# Side-chain preferences of a nanobody directed at a Rhodobacterales polyketide cyclase family protein

The target, a Rhodobacterales protein of the polyketide cyclase / dehydrase and lipid transport family, has the sequence: MEFSTKEDIEAPIAFVWQQVTDFAAFERQALRRGADVSRRDTLTRPGVGSGWDVKFLYRGKERKLSANITNFDPPNTYTIVASSGGIDGNSVVDLVALSRGRTRLTVNIDLTAKSLAARLMLQSLKLAKSSLNRRFVGRVQSMSEDMQERYRRQQAGA

The starting nanobody has the sequence: QVQLVESGGGLVQAGGSLRLSCAVSGRTNNAYIFGWFRQAPGKEREFVAGIYWDDGRTYVADSAKGRFTISRDNAKNSVYLQMDSLKPEDTALYYCAAEQGFIELSYTNPGAYDYWGQGTQVTVSS

Here is the predicted structure of the unmutated complex.
Amino acid sequence: MEFSTKEDIEAPIAFVWQQVTDFAAFERQALRRGADVSRRDTLTRPGVGSGWDVKFLYRGKERKLSANITNFDPPNTYTIVASSGGIDGNSVVDLVALSRGRTRLTVNIDLTAKSLAARLMLQSLKLAKSSLNRRFVGRVQSMSEDMQERYRRQQAGA
Amino acid sequence: QVQLVESGGGLVQAGGSLRLSCAVSGRTNNAYIFGWFRQAPGKEREFVAGIYWDDGRTYVADSAKGRFTISRDNAKNSVYLQMDSLKPEDTALYYCAAEQGFIELSYTNPGAYDYWGQGTQVTVSS
């Protein structure tokens, strides 16, 4: 099951890269939403081998997610693989400079099942795919608009 | 930036009705969940009702089920909470909130919501 979207952002690729690799900010957001997030690695900078263990409540049950960066090519792309309850996720974030001040962000997520229970869960998710896709697209669009606004504010303050 | 402004609060007798409104501005897509929360003095903020903007799907807290209805109006860019059969224990400051989590991990958790209004007071007299 695949989700893919792209957004053009009026900001330089280096700025967008800094924003989409701010994993500390993503960790803080997850904590605020009630998740328990811990690092599995001891790396001082993001890269291949960066890893997270996440515990969270979903429909009244504690769920666990494990994630790792498996590809990290600044400022162009990174890949995160994740696993939860026999569902594997592969997430790719790609940046392309369209010009000095414009960047194309592409986000791709692919979900696959590794167990019978996960296949049943994934079939249930497929029934809601159009709703999940609208949320995915809207979230990436809003993140992109927020990045663009942060860049504008930074430039105005300089 | 999403901005939310609540209105429609006031004083009402037990058994009465009120309709709260949440005016939404700065929204650029339909991928938001909107929620009504309430906070009585000395208590934590609690979930009342939520709505997906894109398809209109709703959730209502057990304490409000059958009495409160959440809705949205795309043309007026507004979210509403119709409150019927009001009880003194419904007295609280009511907040409108919005979130864009791509997974609804905890739509009843105030921490999941990124944008908040200032609140509107509802007082139910016995």

The site comprises a helical stretch of the target from L132 to D146, which bears R134, R135 and R139; the helical pair R32 and R33, beside the loop residue G34; and a strand carrying F56, L57 and Y58. Initially, the binder's CDR1 and CDR2 lie against the first of these, while CDR3 reaches all three. Residues are numbered sequentially along each chain, not by an antibody scheme. All structures and binding effects described here are computed, not measured.

## CDR3 and the arginine-rich helix

The first variant, E99D/F102I in CDR3, has improved predicted affinity over the starting design. The shorter D99 keeps the salt bridge to target R33. Whereas F102 only grazes target L132 and R135, I102 packs against R135, F136 and R139, suggesting that a compact, branched side chain fits this surface. Binder D54 and D55 also gain salt bridges to target R135, although binder R57 approaches that like charge and G101 loses its backbone hydrogen bond to it. This comparison cannot separate the two mutations, and both are carried forward.

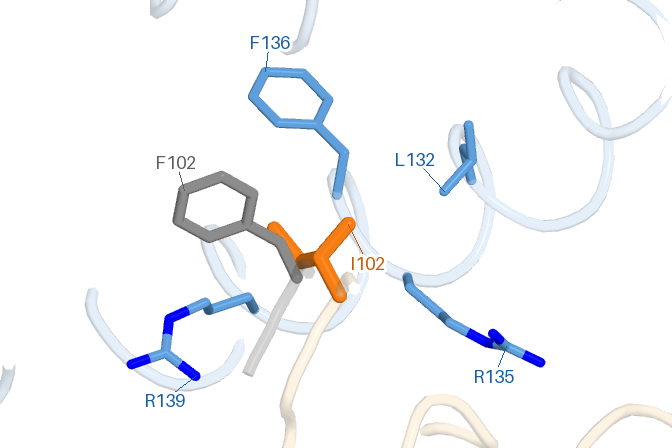
F102I beside target L132, R135, F136 and R139, with the old side chain in gray, the new one in orange and target residues in blue. Dashes in these pictures mark polar contacts in a single prediction; some don't hold up in repeat predictions, and the text doesn't count them.

In terms of binding, D55Q in CDR2 presumably makes the nanobody far inferior to the best design so far. D55 forms a salt bridge with target R135, which neutral glutamine cannot do. The variant yields no reliable model of the complex, so lost charge pairing is only a plausible explanation. D55 stays.

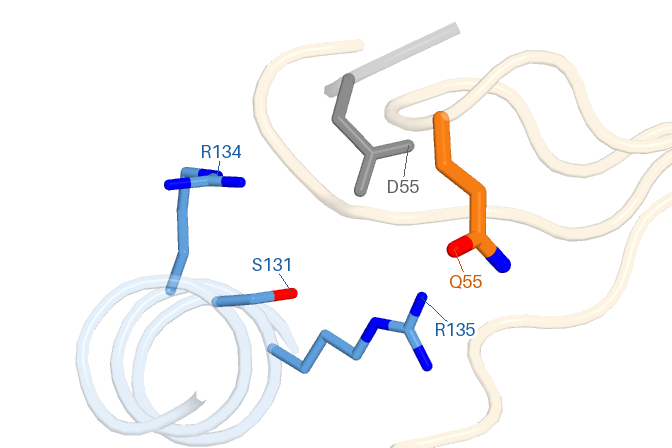
D55Q near target S131, R134 and R135.

Against the best design so far, Y52W in CDR2 likely wins on binding by a wide margin. Both rings rest on target R135, but the broader indole may offer more surface and a stronger cation–π interaction to the arginine. Binder D54 now packs on R135 too, and S106 gains a hydrogen bond to the backbone of target R33, while I102 loses contact with target R139. W52 is adopted.

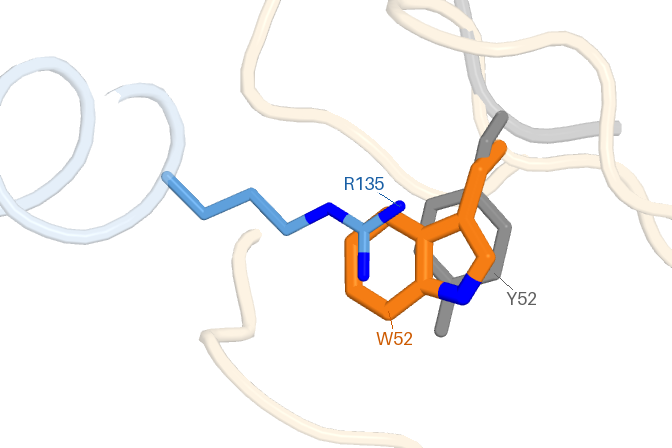
Y52W against target R135.

Predicted affinity is severely compromised by A31V in CDR1, and the mutation is discarded. A31 sits against target R135 and G138, where the absence of a glycine side chain lets the binder come close to the helix. Valine may be too bulky for this approach, though no dependable pose is available to confirm it.

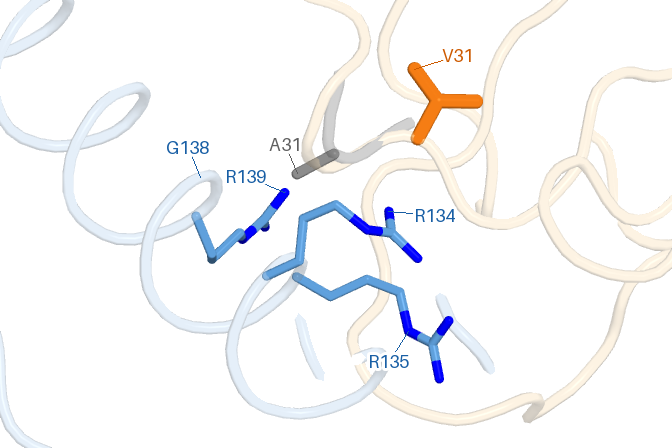
A31V beside target R134, R135, G138 and R139.

## CDR3 contacts and loop shape

A112D presumably leaves the binder far inferior to the best design so far. Like alanine, the aspartate packs on target R33 and hydrogen-bonds to it through the backbone, but it adds no salt bridge. Binder I102 regains target R139, yet E104 loses a salt bridge to target R59, and S106 and N109 lose hydrogen bonds to the backbone of target R33 and R32, respectively. The added bulk or charge seems to disturb the loop, so A112 is retained.

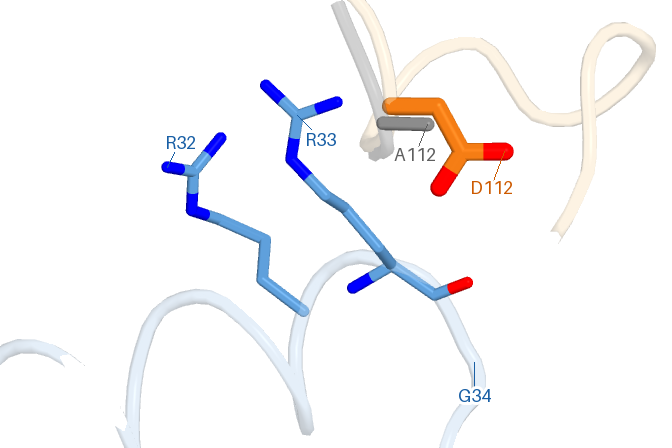
A112D near target R32, R33 and G34.

G101P likely wins on binding and joins the best design so far. Neither glycine nor proline makes more than marginal contact with target R135. The neighboring binder residue Q100, however, gains a hydrogen bond to the backbone of target G138, while D54 stops packing on R135. Proline restricts backbone rotation, and may help by holding CDR3 in a suitable shape.

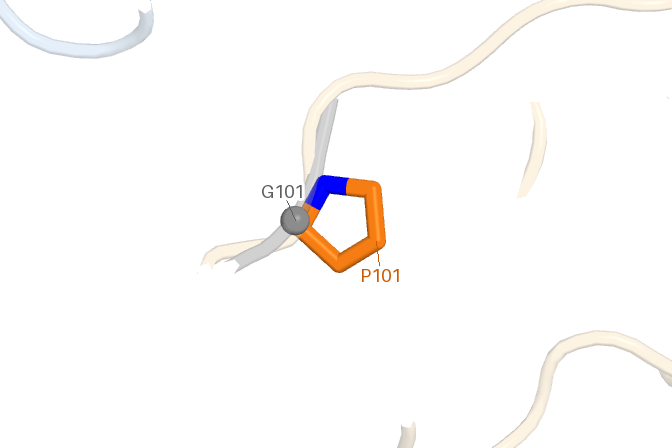
G101P, with no target residue close enough to be drawn.

The pair D55E/I102L sharply reduces predicted affinity and is set aside. E55 preserves the salt bridge to target R135 and adds a hydrogen bond to target S131, while L102 packs on target R135 and F136 as isoleucine does. These contacts do not explain the decline. Both mutations conserve chemistry while changing length or branching, so geometry may matter at either position.

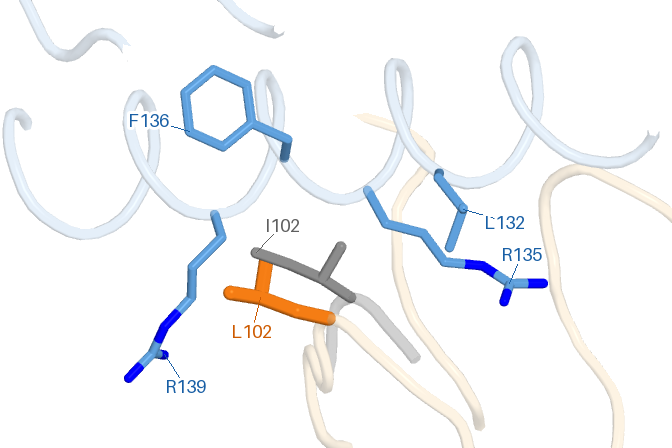
I102L beside target L132, R135, F136 and R139.

## CDR3 at the aromatic strand

With I102V/L105E, the binder is presumably inferior to the best design so far, which stands. V102 retains the packing on target R135 and F136 and also reaches R139. L105 lies against the rings of target F56 and Y58, whereas E105 finds no stable partner. A carboxylate is a poor match for that aromatic surface, although the valine may share responsibility.

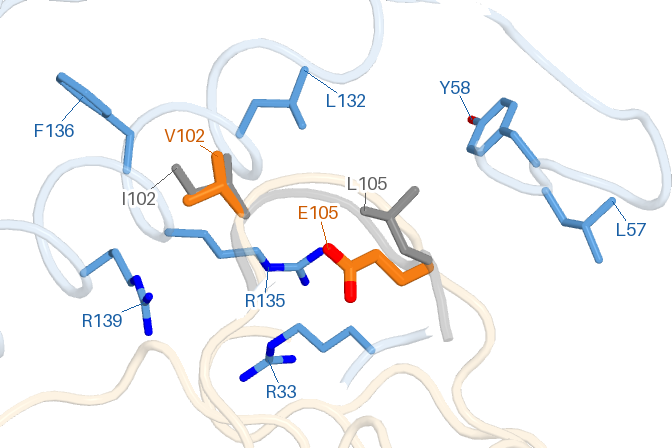
I102V/L105E with target R33, L57, Y58, L132, R135, F136 and R139.

L105H/N109S likely loses heavily on binding and is not kept. Histidine gives up the leucine's packing on target F56 and Y58 and only brushes target R33. Serine loses the light contacts of N109 with target R32, R33 and G34. Elsewhere, binder I102 reaches target R139 and binder R57 approaches the like-charged target R135. Neither mutation is isolated, but both polar replacements of L105 abandon the aromatic patch, consistent with a need for a hydrophobic side chain.

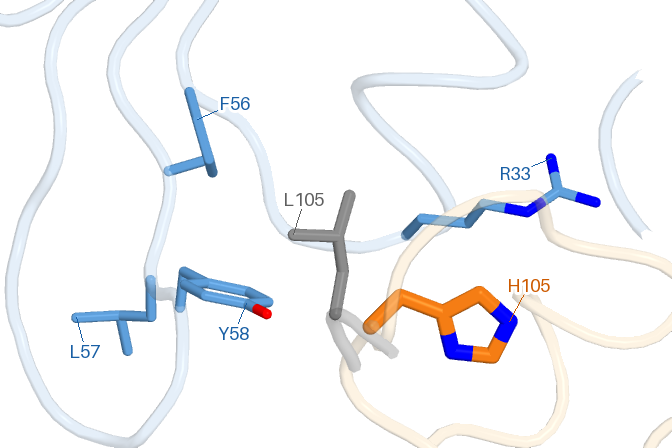
L105H near target R33, F56, L57 and Y58.

## Charged and polar contacts with the helices

Predicted affinity is essentially unaltered by the reversion D99E, and D99 remains. The salt bridge to target R33 gives way to a glancing contact, and binder Q100 loses its hydrogen bond to the backbone of target G138. That either acid serves here suggests that F102I contributed more to the first variant, although the surrounding sequence has since changed.

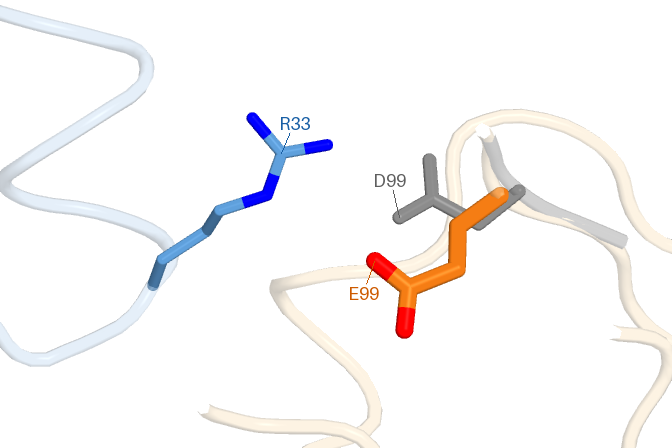
D99E beside target R33.

D54W/D114F, spanning CDR2 and CDR3, presumably makes the binder far inferior and is rejected. W54 still packs on target R134 but cannot form the aspartate's salt bridges to R134 and R135, and binder D55 loses its own bridge to R135. F114 exchanges salt bridges with target R32 and R33 for a faint contact with target Q29. Binder I102 gains a backbone hydrogen bond to target R135 and packing on R139, apparently too little to compensate. With two acids removed together, the cost cannot be assigned to either.

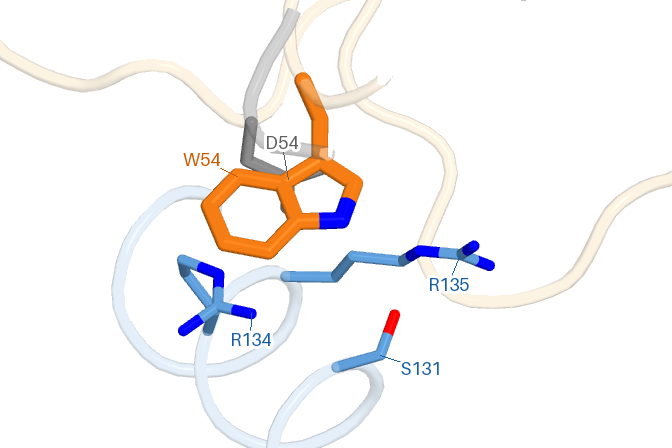
D54W near target S131, R134 and R135.

Against the best design so far, the reversion W52Y likely loses on binding. Tyrosine still packs on target R135, so the list of contacts does not distinguish the two. The result agrees with the earlier forward mutation and supports the inference that the larger ring covers the arginine better. W52 stays.

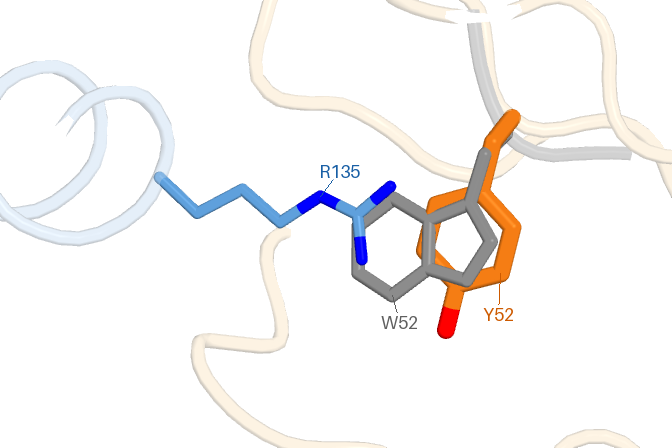
W52Y against target R135.

Q100L in CDR3 greatly compromises predicted affinity and is dropped. Glutamine packs on target R139 and hydrogen-bonds to both S142 and the backbone of G138; leucine, with no polar side-chain group, merely rests on S142. Binder N29 also loses its hydrogen bond to target S142, and binder R57 comes near the like-charged target R135. This part of the helix appears to need a hydrogen-bonding partner.

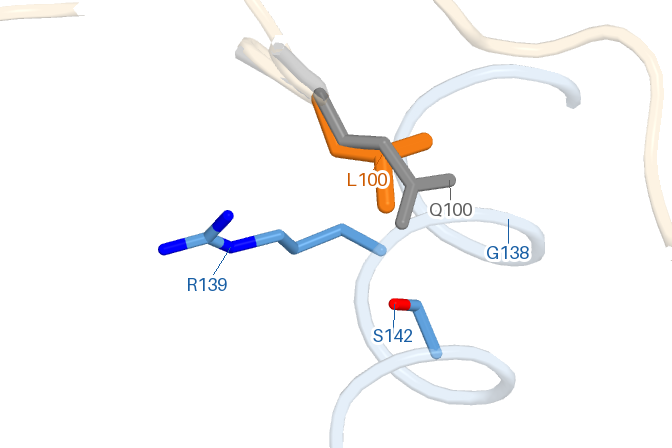
Q100L beside target G138, R139 and S142.

D114V presumably binds on par with the best design so far, which keeps D114. Valine replaces the salt bridges to target R32 and R33 with slight contacts. Binder L105 also loses target Y58, and A112 its backbone hydrogen bond to target R33. The contacts do not account for the tie, though exposed salt bridges often contribute little because they compete with water. This points tentatively to position 54 in D54W/D114F, but phenylalanine may be less tolerated than valine.

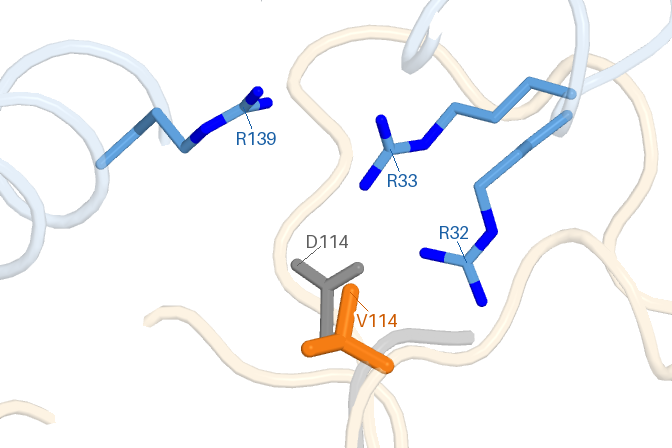
D114V near target R32, R33 and R139.

D54R likely loses on binding by a large margin and is not adopted. The arginine packs on target R134 but places a positive charge where aspartate bridges R134 and R135. Binder D55 loses its bridge to target R135, binder R57 approaches that same residue, and A31 leaves target G138. As with D54W/D114F, I102 gains a backbone hydrogen bond to target R135 and packing on R139. Both replacements of D54 remove charge and add bulk, suggesting that a small acid suits this position.

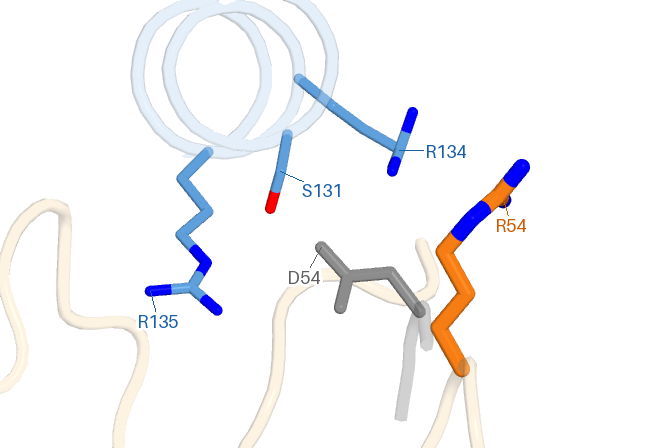
D54R near target S131, R134 and R135.

Predicted affinity falls steeply for W52Y/Q100G, which is also discarded. The smaller ring returns at the position facing target R135, and glycine removes the side chain that engages target G138, R139 and S142. No trustworthy pose emerges. Since W52Y alone carries a milder penalty, losing the glutamine probably adds to the cost.

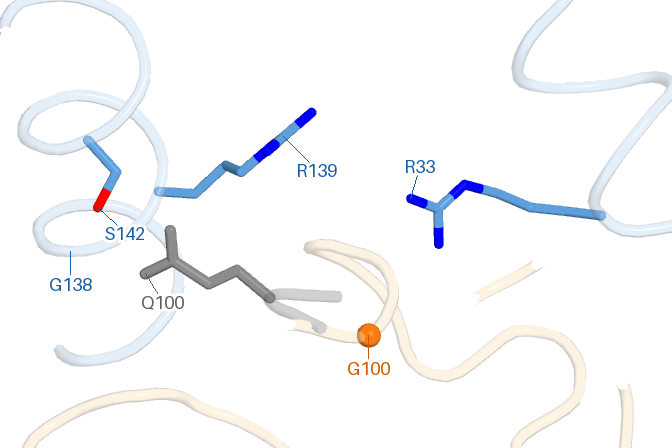
Q100G, with the variant overlaid on the earlier design's pose, near target R33, G138, R139 and S142.

## Edges of the interface

T28S/D55Y, in CDR1 and CDR2, presumably renders the binder far inferior, and neither mutation is retained. Serine keeps the hydrogen bond to target E145 but lacks the threonine's packing there. Tyrosine offers target R135 a hydrogen bond in place of a salt bridge. Binder D54 also loses its bridge to R135, and A31 separates from target R135 and G138, while binder Y115 gains a hydrogen bond to target D146. The result echoes D55Q, but a contribution from T28S cannot be excluded.

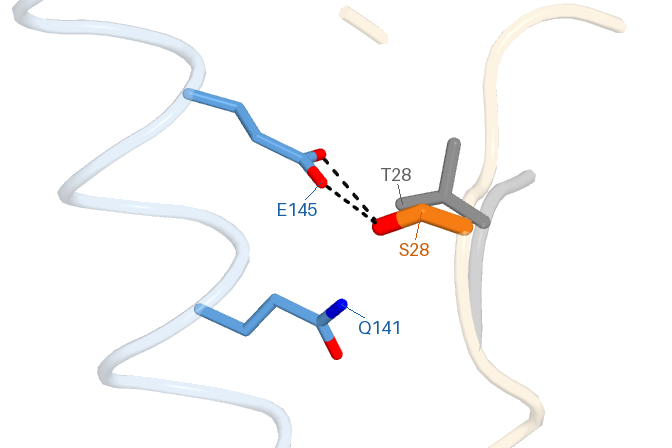
T28S beside target Q141 and E145.

I103V in CDR3 likely ties on binding, leaving I103 in place. Isoleucine packs on target Y58, whereas the shorter valine only skims target L132. The lost contact appears dispensable, perhaps because binder L105 also covers Y58.

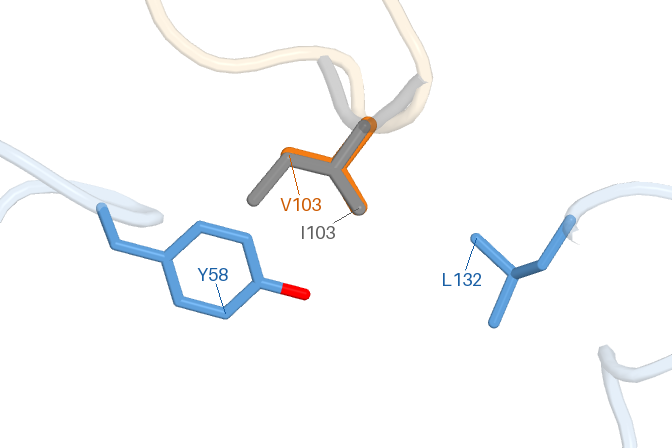
I103V with target Y58 and L132.

## What the predictions favor

The best design overall carries Y52W/E99D/G101P/F102I. Its interface is modelled with confidence, and it is predicted to bind far better than the starting nanobody.

Its sequence is: QVQLVESGGGLVQAGGSLRLSCAVSGRTNNAYIFGWFRQAPGKEREFVAGIWWDDGRTYVADSAKGRFTISRDNAKNSVYLQMDSLKPEDTALYYCAADQPIIELSYTNPGAYDYWGQGTQVTVSS

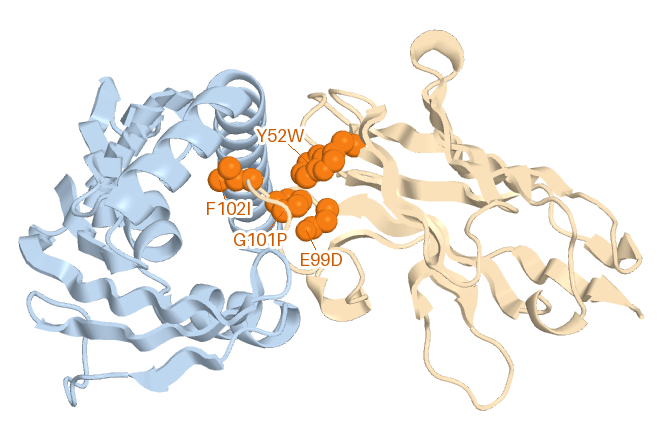
The whole complex, with the target in pale blue, the binder in pale orange and side chains that differ from the start as orange spheres.

The predictions favor a binder organized around target R135: tryptophan at binder position 52 to cover it, aspartates at 54 and 55 to pair with it and R134, and, on less direct evidence, isoleucine at 102 against R135 and F136. Along the same helix, they favor a small alanine at 31 opposite target G138 and a hydrogen-bonding glutamine at 100 facing G138 and S142, with T28 and N29 supplying further polar contacts. Within CDR3, they favor proline at 101, alanine at 112 and, judging from paired mutations, a hydrophobic leucine at 105 against target F56 and Y58. There is some latitude at 99, which accepts glutamate, and at 103 and 114, which accept valine.

The changes to avoid, according to the models, are added bulk at 31, loss of the acid at 54 or 55, loss of the amide at 100, aspartate at 112 and probably polar residues at 105. Although the site is rich in arginine, the predictions reward negative charge only where it is well placed, chiefly opposite target R134 and R135.